The target is a cytoplasmic protein from Bacilli, shown here as a sequence that may be only one domain of it.

Target: MEHPINAGLDYGYTLLLSMFAREVVVSGCMTQFGLKHANQFNQFNFASDIMEPFRPLVDKIVYENRNQPFPKIKRELFTLFSDTFVYNGKEMYLTNIVSDYTKKVVKALNNEGKGVPEFRI

Starting antibody Fv, heavy chain (HC) and light chain (LC), each numbered sequentially: VH: QVQLVESGGGVVQPGRSLRLSCAASGFIFFAFMMHWVRQTTGKGLEWVAIITLTGNGKYYADSVKGRLTISRDNSKNTLYLQMNSLRVEDTALYYCARNFLDFRKAVLIMDIWGQGTMVTVSS VL: DIQMTQSPSTLSASVGDRVTITCRASQSIDDDLAWYQQKPGKAPNLLIYKADTLESGVPSRFSGSGSGTEFTLTISSLQPDDFATYYCQQDYYLFTFGQGTRVEIK

Co-folded model of the target and the binder:
Amino acid sequence: MEHPINAGLDYGYTLLLSMFAREVVVSGCMTQFGLKHANQFNQFNFASDIMEPFRPLVDKIVYENRNQPFPKIKRELFTLFSDTFVYNGKEMYLTNIVSDYTKKVVKALNNEGKGVPEFRI
Amino acid sequence: QVQLVESGGGVVQPGRSLRLSCAASGFIFFAFMMHWVRQTTGKGLEWVAIITLTGNGKYYADSVKGRLTISRDNSKNTLYLQMNSLRVEDTALYYCARNFLDFRKAVLIMDIWGQGTMVTVSS
Amino acid sequence: DIQMTQSPSTLSASVGDRVTITCRASQSIDDDLAWYQQKPGKAPNLLIYKADTLESGVPSRFSGSGSGTEFTLTISSLQPDDFATYYCQQDYYLFTFGQGTRVEIK
């Protein structure tokens, strides 16, 4: 049986990446904002890159539950999607935070925004 | 429109190797984890493996560990199953399946399946 | 390593009958249980997930219940389209299917 901490991290990052991948595609920001060579390959790499500041959300849950079996860690990881977090002075669900963050990163890359937004736990 | 098509099955002798492919279309392949599931008349459905979005996370049923390897190529929208050291008990219809992840309900289910490709291992 | 045991293995029923299939897990799996229907020559179709939630498009005559180690799929009034094999599947830790229950015409 794989070590619960490693399984928990892999699972949690997979959940986050799935969310970022969906938001990158659904928002259309790669194509809508003039990112000319967006393809499925580029969208995946972009989603992975912009997910990086959010990895600590997963790390915290797995660490706090490090003495629990994987099924417990799995259930705790899903709280990321039902909890709210402070983002730009407001409490928001993670899906909405990711959507706004993705849009702002794309604007910054197109040199149209005020810089890359910061996300902190 | 959402479609999974398996290929690469055939008749092989025990101890030989075979590589299955699953071509995906009609959905954003890289955004989904993918499964292999096999079926025999005697045992019914048996889960074989799952792979994460990146392909770095790979998890297997105990019955196939060390012999079967799941992989994916997101640039080709294709899932693979490398089957080595085949045994008669690996004879089955092999399906690929898409993992549906509902974040709010915390469920992982197999919502889209292919038609299957038949693997027969016999001397 | 979670085993799923269905009963019965086969049942014969008539159109209009109430059909009950049970699935037992070798350990508690909370409500991480799905039910699939499979007709001959076809891939399985999801019916129910999270023990009691119907997948979109599934007729209301199907229902699921249970938690922990014991689960039930019920068809309140069997229709001709319901003669098939039914599988339970846990997703609590990795994935395991039950051995299947074939529902046949009496």

Every structure and every verdict below is computed: a structure prediction model's view of the interface, not a laboratory assay, decides whether a substitution counts as better or worse.

## Round 1

Suppose someone swapped in HC Leu108 to Met, LC Asp32 to Asn, LC Asp91 to Tyr and LC Tyr92 to Leu. Would that be an upgrade for binding?

Prediction: No, a large downgrade; the starting design remains the current lead. There, HC Leu108 packs on target Tyr11, LC Asp32 forms salt bridges with target Lys74 and Arg75, and LC Asp91 and Tyr92 each offer a backbone hydrogen bond to Lys74. The variant is not placed reliably, so its own contacts are unknown. Asn32 has no charge to offer two basic residues, which may contribute, but the four substitutions are not separated.

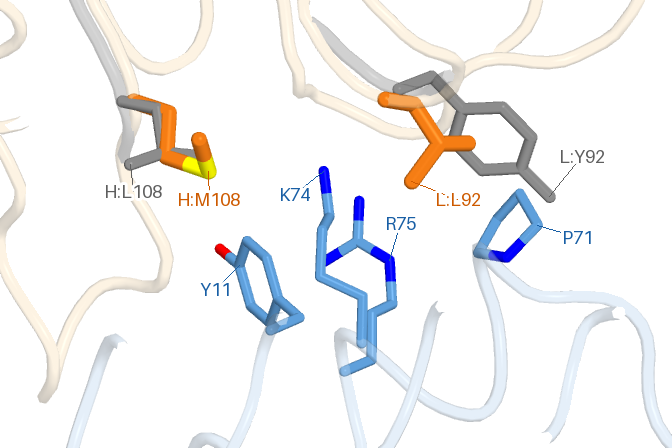
LC Tyr92 to Leu and HC Leu108 to Met, laid onto the earlier pose, with target Tyr11, Pro71, Lys74 and Arg75; old side chains are gray, new ones orange, target residues blue. The close-ups each come from a single predicted structure, whose polar contacts are dashed; a bond that most other predictions lack is treated as absent in the text.

## Round 2

Could I trouble you to assess whether HC Phe30 to Asn, HC Ala31 to Tyr, HC Phe103 to Trp and HC Ala106 to Ile together turn this binder into a better or a worse one?

Prediction: A worse binder, so the lead stands. In the lead, HC Phe30 packs on target Ala21, Gln43 and Phe44, while HC Phe103 sits among Leu15, Ser18, Met19, Arg22 and Phe81. HC Ala106 rests on Phe78, and HC Ala31 makes only slight contact. The model gives no dependable placement for the replacements. Polar Asn30 probably suits Phe44 less well than an aromatic ring, though the blame cannot be assigned.

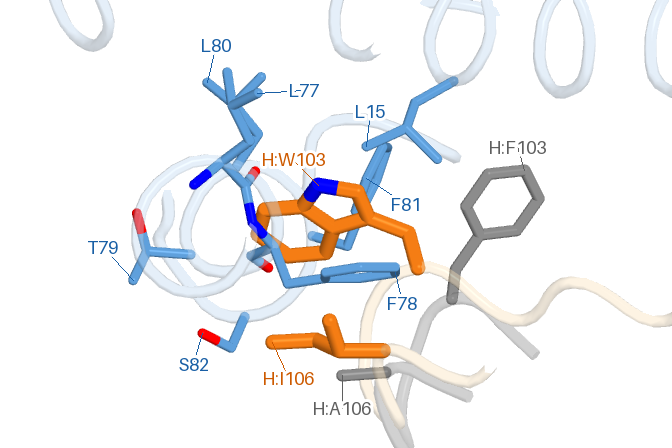
HC Phe103 to Trp and HC Ala106 to Ile, laid onto the earlier pose, with target Leu15, Leu77, Phe78, Thr79, Leu80, Phe81 and Ser82.

## Round 3

Does the pair HC Ala31 to Leu and HC Thr54 to Asp strengthen or weaken the complex with the target?

Prediction: Strengthens it; both substitutions carry forward. Ala31 only grazes target Ser18 and Ala21, whereas Leu31 packs on Ala21 and Arg22. Asp54 keeps Thr54's contact with Phe44, and HC Tyr59 gains Met1. Leu's larger nonpolar side chain likely helps, but the pair was tried together.

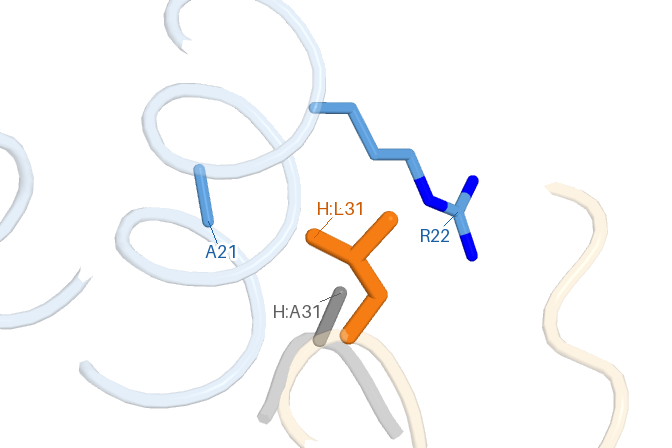
HC Ala31 to Leu, with target Ala21 and Arg22.

## Round 4

Does the HC Leu31 to Met, HC Thr52 to Ser, HC Leu101 to Asp and LC Asp91 to Glu variant show enhanced affinity over the current lead?

Prediction: No, greatly diminished; the lead is unchanged. It has HC Leu31 on target Ala21 and Arg22, HC Thr52 on Thr14, HC Leu101 on Leu15 and Phe78, and a backbone hydrogen bond from LC Asp91 to Lys74. The variant's pose is too uncertain to read. A charged Asp101 facing Leu15 and Phe78 is a plausible culprit, but not an isolated one.

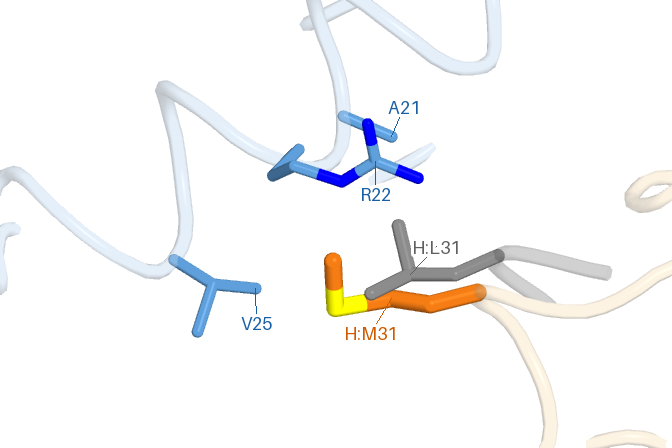
HC Leu31 to Met, with target Ala21, Arg22 and Val25.

## Round 5

I only have budget for variants that improve binding. Does HC Leu53 to Trp qualify?

Prediction: It doesn't; binding goes down sharply, and Leu53 stays. Leu53 packs on target Thr14, Leu17 and Ser18. Where Trp53 would settle is unclear, but its much larger side chain may not fit the space Leu fills. As the only substitution, it owns the result.

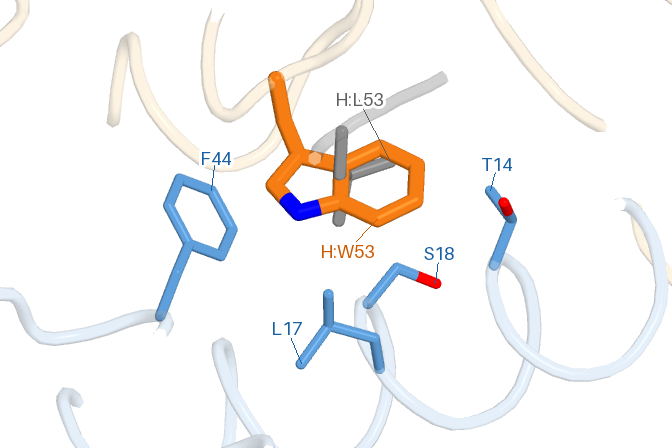
HC Leu53 to Trp, with target Thr14, Leu17, Ser18 and Phe44.

## Round 6

LC Tyr92 to Asp: keep or toss, binding-wise?

Prediction: Either. Binding is about level, and the lead keeps Tyr92. Both residues pack on target Pro71. Asp92 adds a backbone hydrogen bond to Lys74 and a salt bridge with Arg75; elsewhere, HC Leu31 gains Val25 while HC Ser75 loses Phe41. The new charge pairing may simply offset the loss of Tyr's aromatic ring.

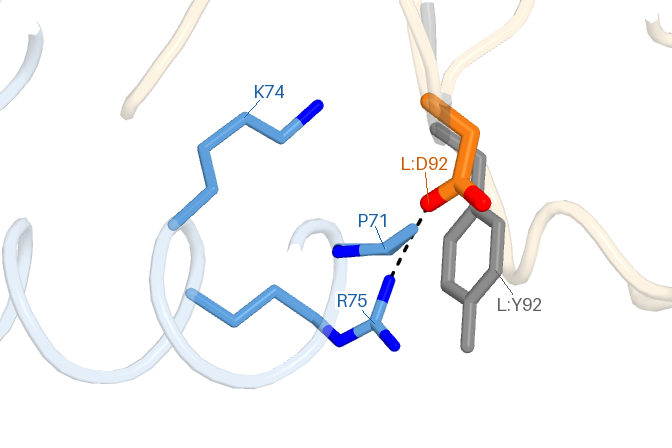
LC Tyr92 to Asp, with target Pro71, Lys74 and Arg75.

## Round 7

Suppose someone swapped in LC Asp30 to Glu. Would that be an upgrade for binding?

Prediction: Yes, an upgrade, and Glu30 joins the lead. Both acids pack on target Arg75 and form a salt bridge with it, so the negative charge is preserved. Elsewhere, HC Leu31 gains Val25, while HC Tyr59 loses Met1 and HC Ser75 loses Phe41. These contacts do not explain the gain.

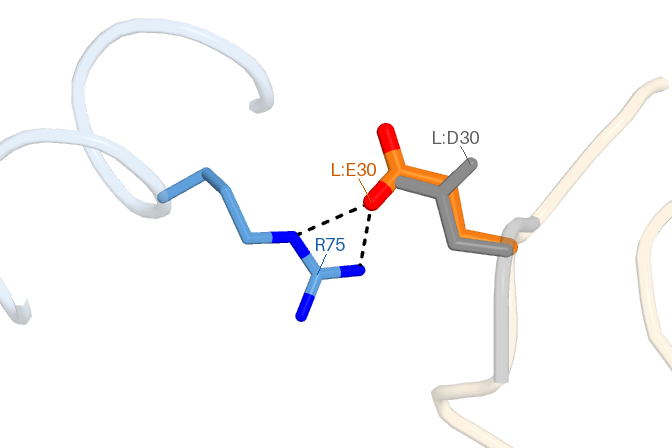
LC Asp30 to Glu, with target Arg75.

## Round 8

Could I trouble you to assess whether HC Leu53 to Trp with LC Asp31 to Ser turns this binder into a better or a worse binder?

Prediction: A much worse binder; neither substitution is kept. HC Leu53 packs on target Leu17 and Ser18, and LC Asp31 forms a salt bridge with Arg75. The variant's contacts cannot be trusted. Trp53 was also strongly unfavorable alone, again suggesting excess bulk; uncharged Ser31 may add to the damage, but its share is unknown.

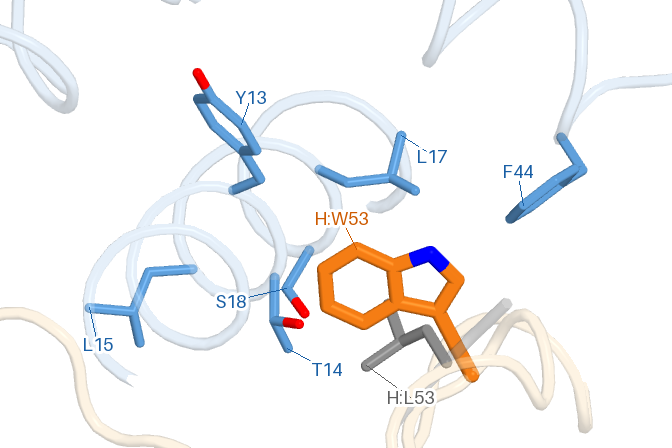
HC Leu53 to Trp, with target Tyr13, Thr14, Leu15, Leu17, Ser18 and Phe44.

## Round 9

Does HC Asp54 to Phe plus HC Ala106 to Glu strengthen or weaken the complex with the target?

Prediction: Weakens it, by a wide margin; the lead holds. Its HC Asp54 packs on target Phe44 and its HC Ala106 on Phe78. No trustworthy placement emerges for Phe54 or Glu106. Both are larger than the residues they replace, so crowding is possible, but the pair leaves responsibility open.

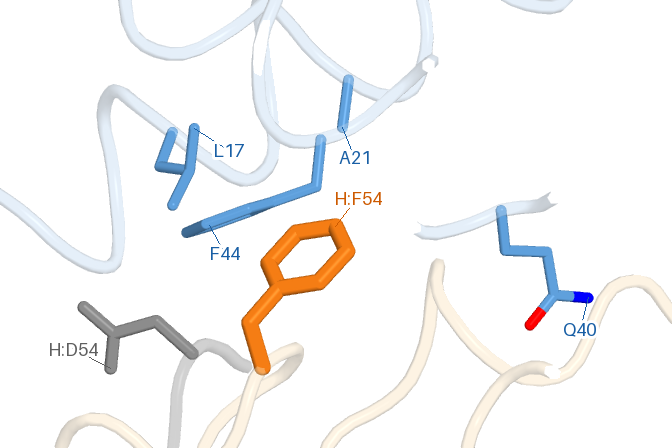
HC Asp54 to Phe, with target Leu17, Ala21, Gln40 and Phe44.

## Round 10

Does the HC Thr52 to Tyr variant show enhanced affinity over the current lead?

Prediction: Yes, greatly enhanced; Tyr52 carries forward. Thr52 packs on target Thr14 alone, while Tyr52 covers Asp10, Tyr11 and Thr14. HC Leu53 gains a backbone hydrogen bond to Thr14, HC Tyr59 regains Met1, and LC Tyr93's side chain hydrogen-bonds to Met1's backbone. LC Asp31 loses its salt bridge with Arg75. The larger aromatic side chain's broader reach is the likely reason.

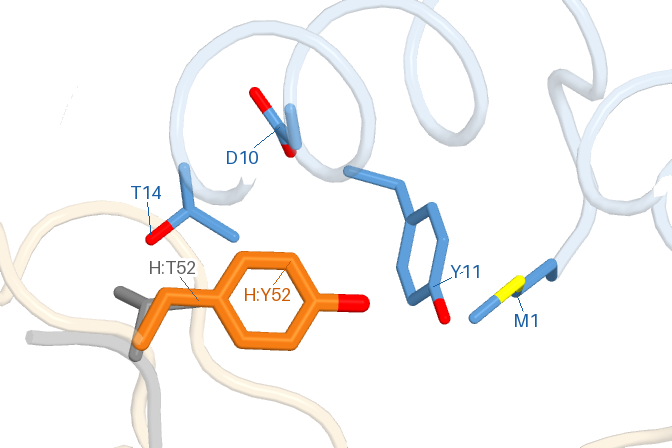
HC Thr52 to Tyr, with target Met1, Asp10, Tyr11 and Thr14.

## Round 11

I only have budget for variants that improve binding. Does HC Leu101 to Ile with HC Val107 to Ile qualify?

Prediction: It doesn't; binding is roughly flat, and the lead keeps Leu101 and Val107. Ile101 retains target Leu15, loses Phe78 and gains a backbone hydrogen bond to Arg22. Ile107 just reaches Phe78, which Val107 does not, and LC Asp31 recovers its salt bridge with Arg75. All four side chains involved are nonpolar, which fits a small net effect.

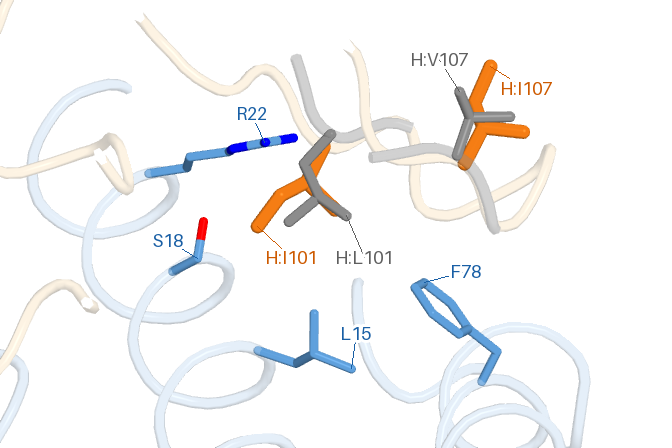
HC Leu101 to Ile and HC Val107 to Ile, with target Leu15, Ser18, Arg22 and Phe78.

## Round 12

LC Tyr92 to Asp, now on the newer lead: keep or toss, binding-wise?

Prediction: Either. Binding is about unchanged, and Tyr92 stays. Packing on target Pro71 and the backbone hydrogen bond to Lys74 persist, while Asp92 adds a salt bridge with Arg75. LC Lys50 no longer sits close to that like-charged arginine. As before, charge gained may balance aromatic surface lost.

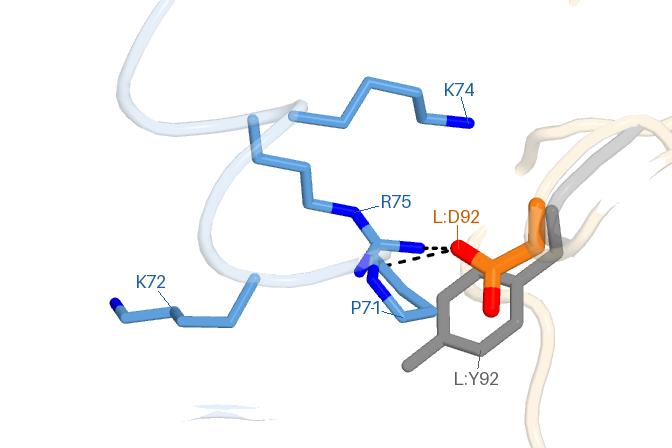
LC Tyr92 to Asp, with target Pro71, Lys72, Lys74 and Arg75.

## Round 13

Suppose someone swapped in HC Tyr52 to Trp and HC Asp102 to Met. Would that be an upgrade for binding?

Prediction: No, a downgrade; Tyr52 and Asp102 remain. Trp52 keeps target Tyr11 and Thr14 but loses Asp10, while residue 102 makes marginal contact with Phe78 either way. Also lost are HC Phe30's contact with Ala21, HC Leu53's backbone hydrogen bond to Thr14 and HC Leu108's packing on Tyr11. Trp's different size and shape may disturb this region, though Met102 could contribute.

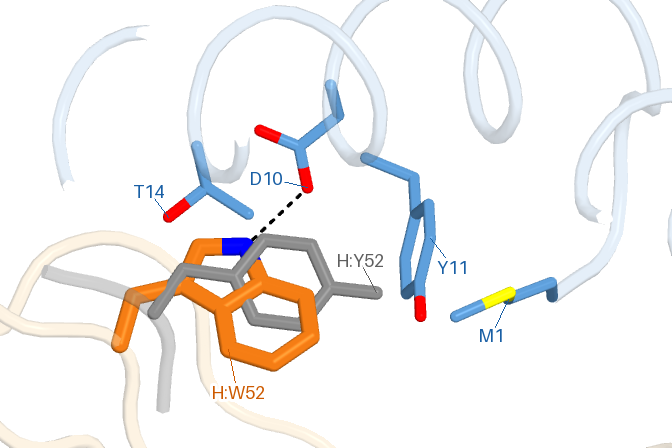
HC Tyr52 to Trp, with target Met1, Asp10, Tyr11 and Thr14.

## Round 14

Could I trouble you to assess whether HC Val107 to Ile, HC Met110 to Ile, LC Asp91 to Val and LC Tyr93 to Asp turn this binder into a better or a worse binder?

Prediction: A better binder; all four substitutions enter the lead. HC Ile107 lightly touches target Phe78, and HC residue 110 has no steady contact before or after. LC Val91 keeps the backbone hydrogen bond to Lys74. LC Asp93 keeps Pro71 and a side-chain hydrogen bond to Met1's backbone, but loses packing on Met1 and Phe70. The contacts do not account for the gain, nor show which substitution matters.

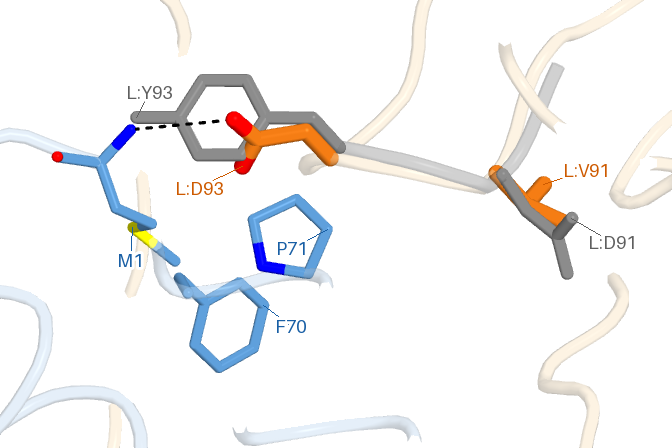
LC Tyr93 to Asp and LC Asp91 to Val, with target Met1, Phe70 and Pro71.

## What this target wants

The lead after Round 14 is the best design overall, predicted to be far better than the start.

Final design: VH: QVQLVESGGGVVQPGRSLRLSCAASGFIFFLFMMHWVRQTTGKGLEWVAIIYLDGNGKYYADSVKGRLTISRDNSKNTLYLQMNSLRVEDTALYYCARNFLDFRKAILIIDIWGQGTMVTVSS VL: DIQMTQSPSTLSASVGDRVTITCRASQSIEDDLAWYQQKPGKAPNLLIYKADTLESGVPSRFSGSGSGTEFTLTISSLQPDDFATYYCQQVYDLFTFGQGTRVEIK

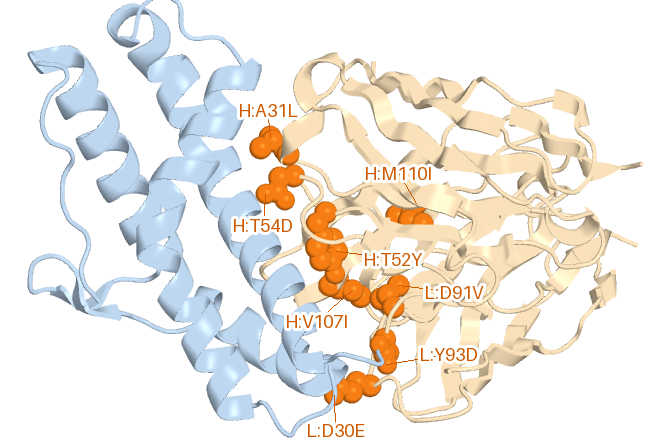
The whole final complex, with the target pale blue, the binder pale orange, and side chains that differ from the start as orange spheres.

The predictions favor a nonpolar and aromatic heavy-chain surface. HC Leu53 and Phe103 meet the target's helical surface around Leu17, Ser18 and Phe81, and HC Leu101 packs on Leu15 and Phe78. Position 53 wants Leu, not Trp. Position 101 appears to accept Leu or Ile, while Asp there appears only in a losing group. At position 52, Tyr is clearly favored over Thr; Trp looks less suitable, with some doubt because it came with another substitution. Leu31 is a promising choice, supported only as part of a pair.

The light chain is favored when it brings acids to the target's basic Lys74 and Arg75. Glu30 is preferred to Asp30, and keeping Asp31 and Asp32 looks prudent, although their replacements were tested only in groups. Position 92 accepts Tyr or Asp about equally, so an added salt bridge does not guarantee a predicted gain. What to avoid, most clearly, is oversized bulk at HC 53; more tentatively, charge at HC 101 or 106 and loss of the light-chain acids.